The starting design was an 82-residue helical minibinder, modelled against the loops of a pentapeptide repeat-containing protein from Salmonella enterica. All structures and outcomes here were computed by a structure prediction model, and none was confirmed by experiment.

Target: MNSADLSKILEEHKVWITSMRESGSRANLRDANLRDANLCDADLRDANLRDADLRDANLCGANLRDADLRGANLRDANLCDANLCGADLRGADL

Starting binder: QILNNPGYTKKDVSIVISFIEKFKDRKSVRYTYEEVESFLTEIGVTDDDIYNNVVALVLLAQQEKSIESALKHLRDFKKELN

Modelled complex:
């Protein structure tokens, strides 16, 4: 996935979070190719990342609270200071 | 609404410390999902919230350079959960 498409999804997701789910749209990154992606400090609360390829992604400081990460590939991802509380990680590749 | 934001508990962290200590002879802090799943089954954990939190904490512990550093950060974090 290119960075312009990712930026658009994250912008809509931020609106969705800050409007208390009344506008914007929940990030749908299911099956997304996010290998090597820069997601530093990204607000991904409640995001759909099911089966996403996050290998070598920079998720430092990312907020992944309550995100759906089932089946996601997180090998070698940088998760320093990330918040994974409540995230669903069943079947994820660690 | 409030129940949608569960925090880590001292129990979650204690389970992770026990898991990492089981593999203390290992040279790295790299674990597989299957190893965590097997451990949780062995100790009888069936609660999905504990399961998810334990997997998340193991993944965060893997960011450390050594088992000793991972255990230190987990023990410090456990103190913060009051």
């Amino acid at each position: 996935m290119n960075s312009a498409d990712l930026s658009k999804i994250l912008e809509e997701h931020k609106v969705w979070i800050t409007s208390m789910r009344e506008s914007g749209s929940r990030a749908n990154l299911r099956d997304a190719n996010l290998r090597d992606a820069n997601l530093c400090d990204a607000d991904l609360r409640d995001a759909n990342l099911r089966d996403a390829d996050l290998r070598d992604a920079n998720l430092c400081g990312a907020n992944l609270r309550d995100a759906d990460l089932r089946g996601a590939n997180l090998r070698d991802a940088n998760l320093c200071d990330a918040n994974l509380c409540g995230a669903d990680l069943r079947g994820a590749d660690l | 609404q409030i129940l949608n934001n569960p925090g880590y508990t001292k129990k979650d962290v204690s389970i992770v410390i026990s898991f990492i200590e089981k593999f203390k002879d290992r040279k790295s802090v790299r674990y597989t999902y299957e190893e965590v799943e097997s451990f949780l089954t062995e100790i009888g954990v069936t609660d999905d919230d504990i399961y998810n939190n334990v997997v998340a904490l193991v993944l965060l512990a893997q960011q450390e350079k050594s088992i000793e550093s991972a255990l230190k950060h987990l023990r410090d974090f456990k103190k913060e959960l009051n």

The binder's helix 3 laid V55, A56, L59 and L60 across a patch formed by target L79, L84, L89 and L94. On the same helix, N53, Q62 and Q63 hydrogen-bonded to the target backbone. Binder Y33 and Y51 rested on target R90, while the N-terminal loop reached target R65 and C85. Each mutant was made from the best design so far, called the reference, and compared with it.

The first swap, N4S, replaced a residue in the binder's N-terminal loop that had no steady contact with the target. Predicted affinity was essentially unchanged. Serine found no partner either, so one small, unengaged polar side chain had simply replaced another. The starting design remained the reference.

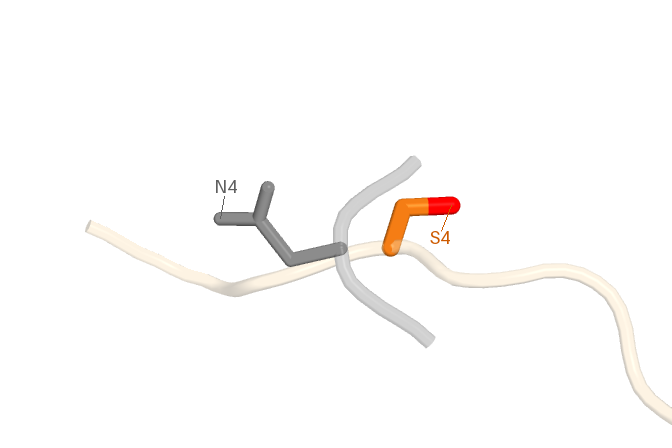
N4S, with no target residue close enough to draw; in the close-ups the old side chain is gray, the new one orange and target residues blue. Each close-up shows one of several predicted models, with close polar atoms joined by dashes; a bond that most other predictions lack is treated as absent in the text.

R30W changed a binder loop arginine that formed a salt bridge with target D76 but also sat near the like charge of R75. The mutant underperformed in silico. Tryptophan packed against target R75 and L94 and hydrogen-bonded to the L94 backbone, which apparently did not make up for the lost salt bridge.

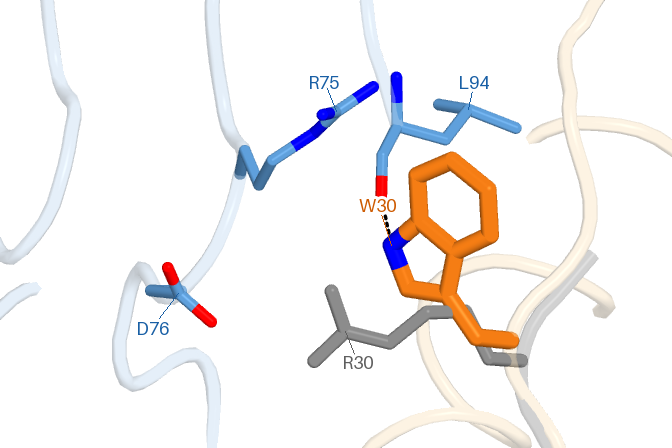
R30W with target R75, D76 and L94.

Q63T shortened a helix 3 residue that lay against target L79 and hydrogen-bonded to its backbone. The swap was predicted to destabilize the complex. Threonine only grazed L79, and binder L59 came off target L84, although binder N52 gained a bond to the backbone of target L89. The short, branched side chain probably lacked glutamine's reach.

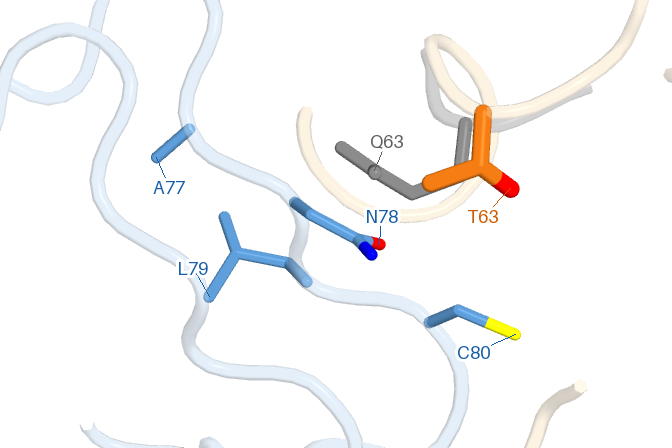
Q63T with target A77, N78, L79 and C80.

N5E and R30L came together. Binder N5 had packed on target R65, and R30 had paired with target D76. By the model, this mutant was less likely to bind. Neither new side chain held a steady contact, though binder Y33 picked up a bond to the backbone of target G91. The salt bridge was gone, as in R30W, but the cost could not be divided between the swaps.

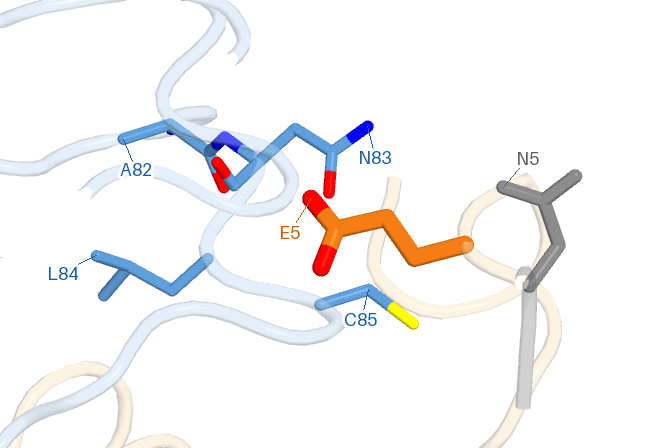
N5E with target A82, N83, L84 and C85, the old binder laid onto the new pose.

In Q62K, lysine took the place of a helix 3 glutamine that hydrogen-bonded to the backbone of target L94. The result was inferior by the score. Lysine kept that bond, but binder Y8 lost its own to the backbone of target C85. The longer, charged side chain may have shifted how the binder sat.

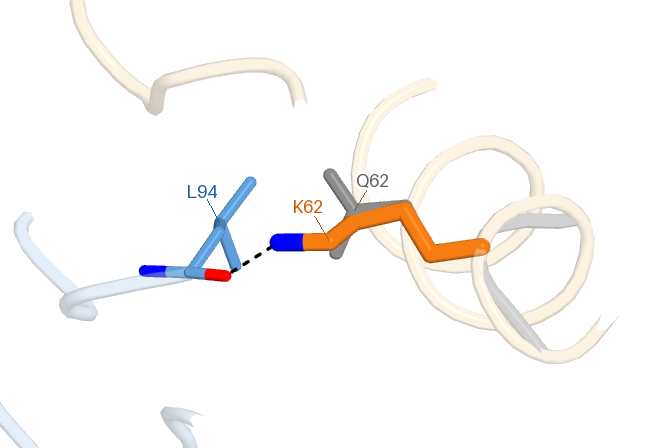
Q62K with target L94.

Y33W enlarged the helix 2 aromatic that covered target R90, G91 and L94. Predicted affinity decreased. Tryptophan stayed on R90 and G91 but lost L94, suggesting that tyrosine's shape fitted this surface better than a bigger ring system did.

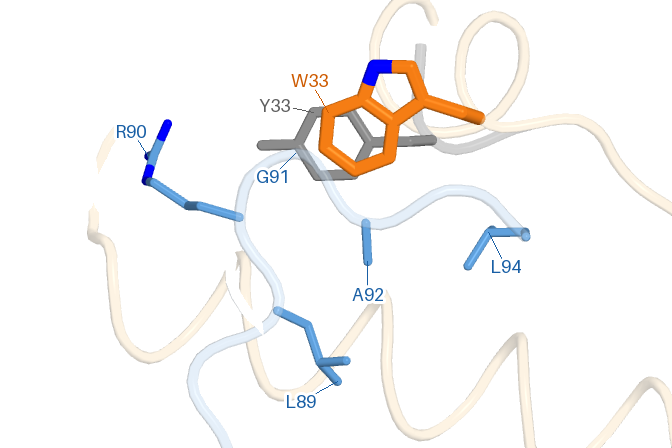
Y33W with target L89, R90, G91, A92 and L94.

Another mutant combined N4L, at the unengaged loop position, with L60F, where the helix 3 leucine packed on target L84. It performed on a par with the reference in silico and was not kept. Binder F60 spanned target L79 and L84, and L4 brushed target D81. Binder Q1 reached target C80 and N52 bonded to the target L89 backbone, but Y8 left target C85 and L59 left target L84. Gains and losses may have cancelled.

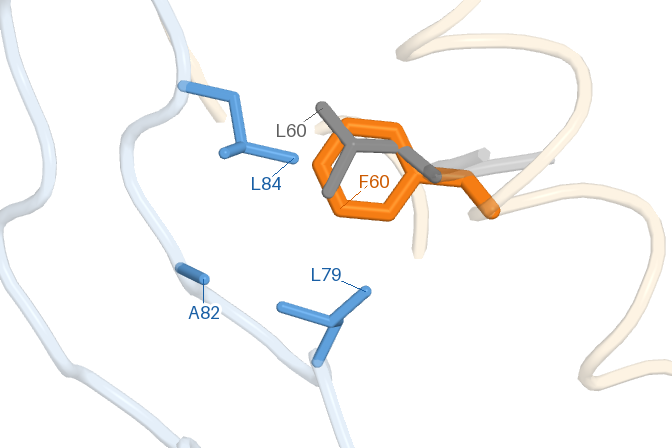
L60F with target L79, A82 and L84.

Y31N removed the ring from a binder loop residue that only skimmed target L94. The model rated the mutant less likely to bind. Asparagine made the same faint contact, and binder D48 gained a salt bridge with target R90, but Q62 lost its bond to the target L94 backbone. The ring may have been supporting the binder's own structure beside the interface.

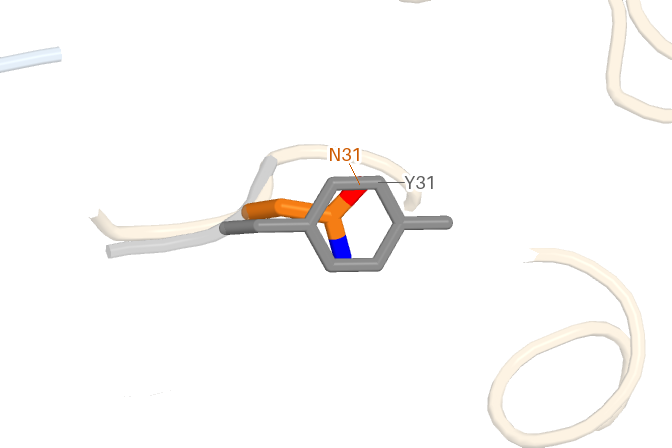
Y31N, with no target residue close enough to draw.

Q62F put an aromatic ring where glutamine had bonded to the backbone of target L94. It underperformed in silico, and the model could not place the binder reliably, leaving no contacts to interpret. Phenylalanine's side chain cannot make that hydrogen bond, but lysine had made it and also fared worse, so glutamine's size or neutrality may have mattered too.

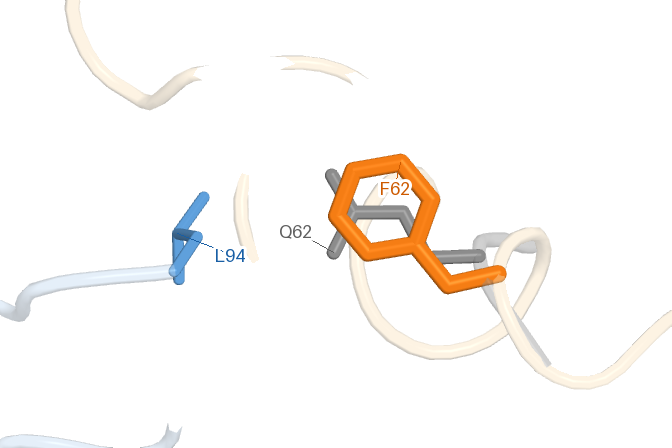
Q62F with target L94.

Y51N replaced the helix 3 tyrosine that lay against target R90. The predicted stability of the complex hardly moved, and the reference stayed as it was. Asparagine made no lasting contact, while binder Y33 added packing on target L89. Either the Y51 ring contributed little or Y33 compensated for it.

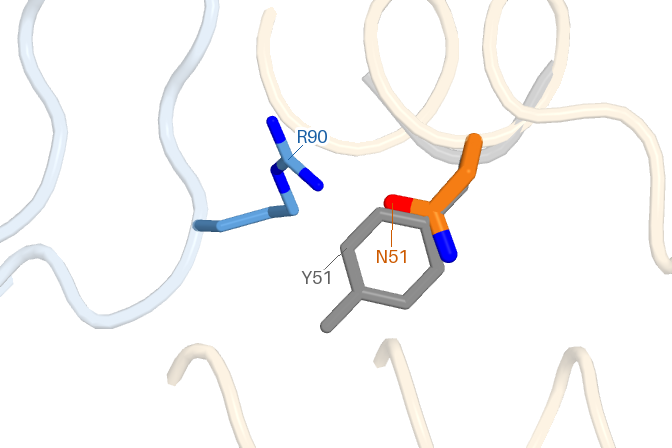
Y51N with target R90.

T32I altered a binder loop residue just before helix 2 that had only marginal contact with target L94. The mutant was inferior by the score, and its placement on the target was uncertain. The contacts offered no explanation. A threonine in such a spot often caps the start of a helix with its hydroxyl, which isoleucine cannot do.

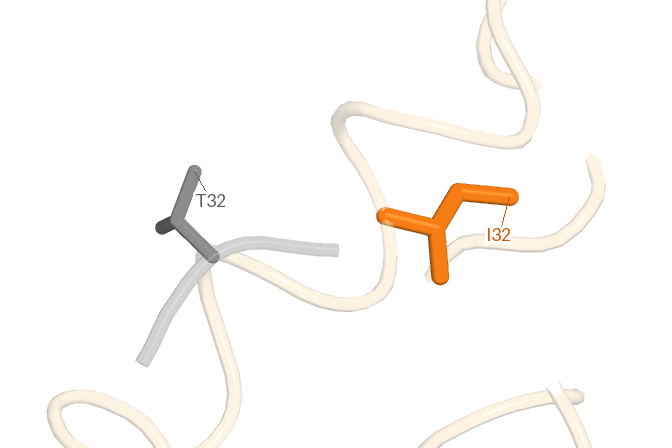
T32I, the mutant laid onto the earlier design's pose, with no target residue close enough to draw.

N4H returned to the loop asparagine that had no regular partner on the target. By the model, binding was about as likely as before, and the swap was not kept. Histidine also stayed clear of the target, and binder A56 lost its packing on target L84 at no evident cost.

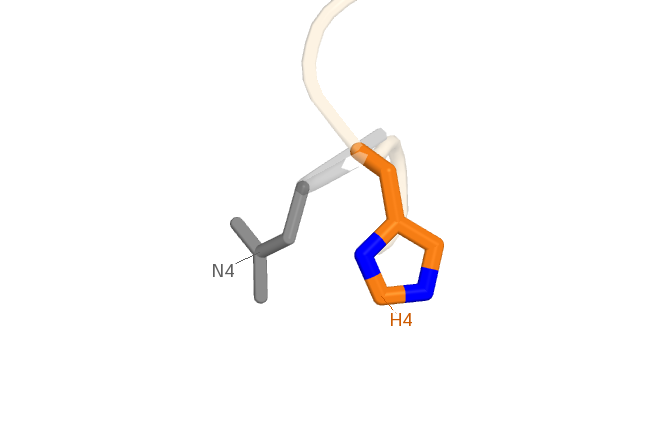
N4H, with no target residue close enough to draw.

N52S and L60V shrank two helix 3 residues at once. N52 had lightly touched target A87, D88, L89 and R90, and L60 had packed on target L84. Together they were predicted to destabilize the complex. Serine no longer reached R90, and valine only grazed L84. Thinner cover of the leucine patch was a plausible cause, though neither swap was tested alone.

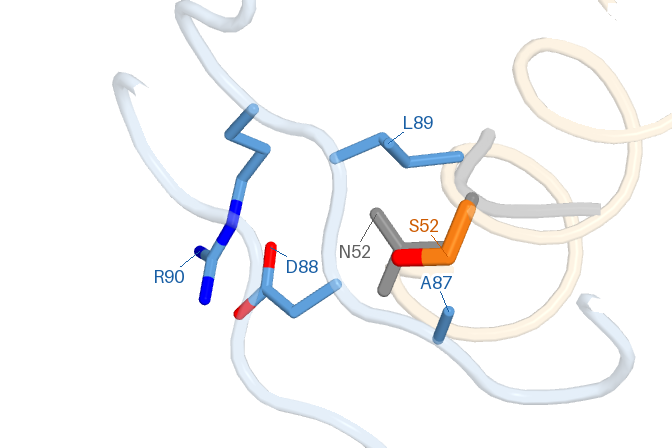
N52S with target A87, D88, L89 and R90.

Y31F took the hydroxyl off the loop tyrosine that skimmed target L94. This mutant outperformed the reference in silico and replaced it. Phenylalanine still made only faint contact with L94, but binder N5 gained a hydrogen bond to target D66 and binder D48 a salt bridge with target R90. That bridge had also appeared in Y31N, so it was not sufficient by itself. A nonpolar ring may have supported this part of the binder better than either polar residue.

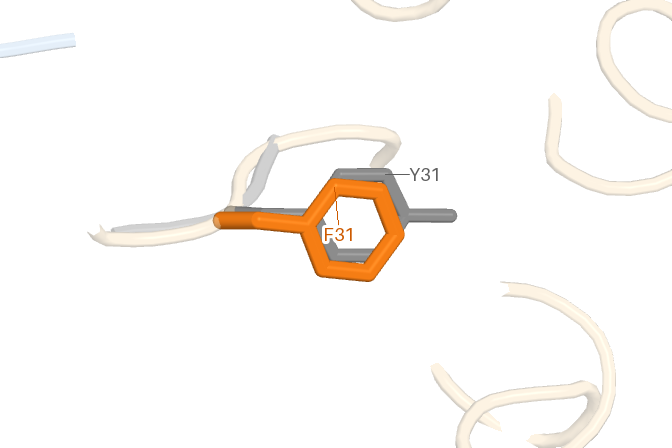
Y31F, with no target residue close enough to draw.

On the Y31F background, P6D replaced an N-terminal loop proline whose backbone hydrogen-bonded to target R65. Predicted affinity increased, and the mutant became the reference. Aspartate made only light contact with target R65 and C85, and binder N5 lost its bond to target D66, so the contacts did not explain the gain. A freer backbone or a negative charge near R65 could have helped.

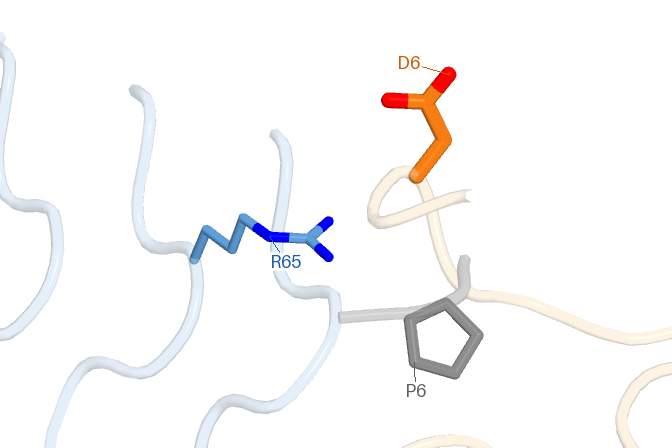
P6D with target R65, the old binder laid onto the new pose.

N4K and E80K were then added together, in the binder's N-terminal loop and helix 4 respectively. Neither old residue had a steady target contact. The mutant was far superior by the score and was carried forward. Binder K4 packed on target D81 and hydrogen-bonded to the backbones of D81 and A82, while K80 stayed off the target. The backbone of binder Q1 also bonded to target D81, and D6 packed on target N83. Meanwhile binder Q63 let go of target L79, and L59 of target L84.

Lysine's length and charge may have anchored the loop beside an acidic residue, as serine, leucine and histidine had not. E80K also made the binder more positive toward an aspartate-rich target, however, so the credit belonged to the pair.

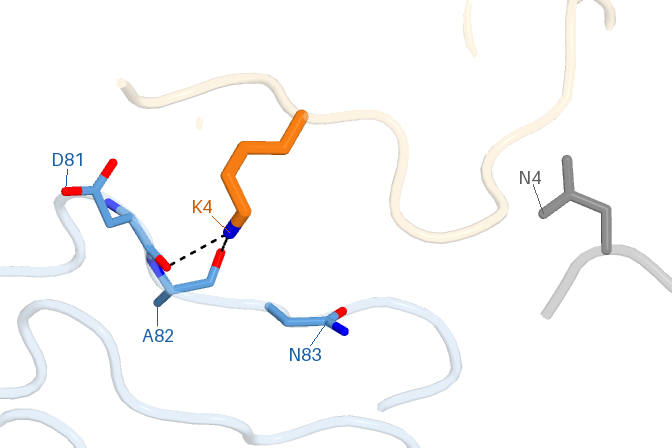
N4K with target D81, A82 and N83, the old binder laid onto the new pose.

G7S added a side chain to a binder loop glycine that lay lightly against target R65 and C85. Predicted affinity decreased sharply. Serine brushed only C85, and binder Q1 and K4 lost their hydrogen bonds to target D81. Binder D6 gained packing and a salt bridge with target R65, and Q63 recovered its bond to the target L79 backbone, without rescuing the mutant. Glycine probably allowed a backbone shape that the loop needed to hold D81.

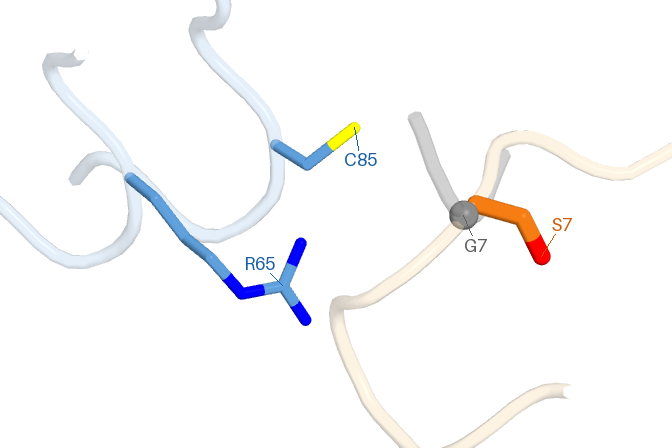
G7S with target R65 and C85.

Q1Y was paired with D48Q. Binder Q1 had hydrogen-bonded through its backbone to target D81, and D48, on helix 3, had formed the salt bridge with target R90. The model judged this mutant much less likely to bind. Tyrosine packed on target C80 instead, and glutamine scarcely met R90. Binder Y51 and N52 also lost their hold on R90, and K4 its bond to the target A82 backbone, though Q63 returned to target L79. Both the loop's grip and the cluster around R90 had loosened, and either swap could have been responsible.

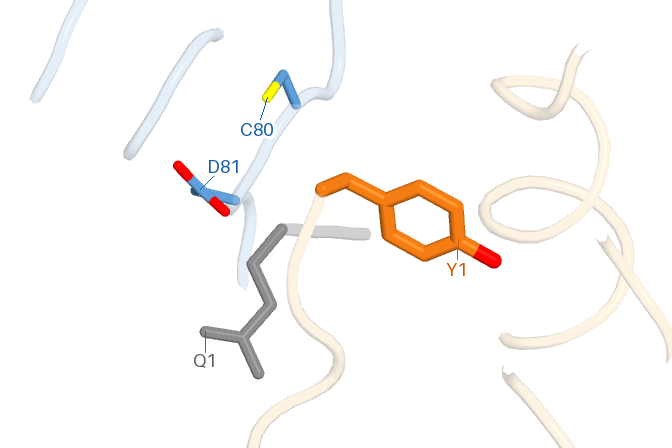
Q1Y with target C80 and D81.

The best design overall carried N4K, P6D, Y31F and E80K. It far outperformed the starting design in silico, and its interface was predicted with confidence.

Final binder: QILKNDGYTKKDVSIVISFIEKFKDRKSVRFTYEEVESFLTEIGVTDDDIYNNVVALVLLAQQEKSIESALKHLRDFKKKLN

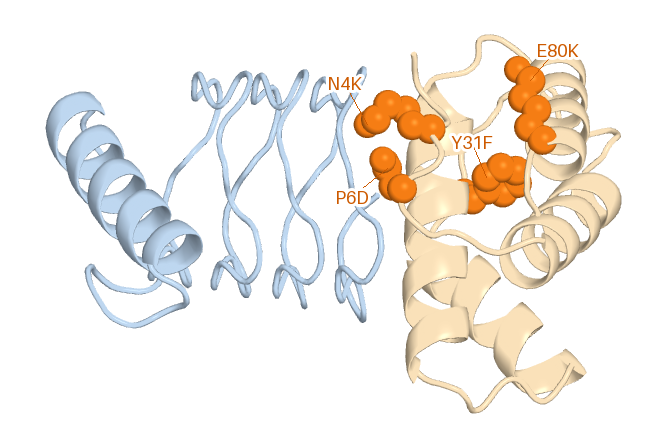
The whole final complex, with the target pale blue, the binder pale orange and the side chains that differ from the start as orange spheres.

For this target, the predictions favored a nonpolar helix face, binder V55, A56, L59 and L60, over target L79, L84, L89 and L94, with N53 bonding to the target G86 backbone. Around target R90 they favored an acidic D48, a polar N52 and tyrosine at 33, while the ring at 51 was dispensable in the starting design. They also favored an N-terminal loop held along target D81 to C85 by the Q1 backbone, a long basic K4, D6 and Y8, with glycine at 7. Lysine at 4 was supported only in combination with lysine at 80. Beside target L94, phenylalanine was preferred at binder position 31, and R30, T32 and Q62 were best left alone.

The predictions disfavored a side chain at 7, loss of the ring at 31, extra bulk at 33 and hydrophobic replacements at 30, 32 or 62. Shortening Q63 also cost the starting design, although the final one no longer used that contact. Shrinking 52 and 60 together was unfavorable, and changing Q1 and D48 together strongly so. New contacts elsewhere did not compensate in either mutant that loosened the loop's modelled hold around target D81.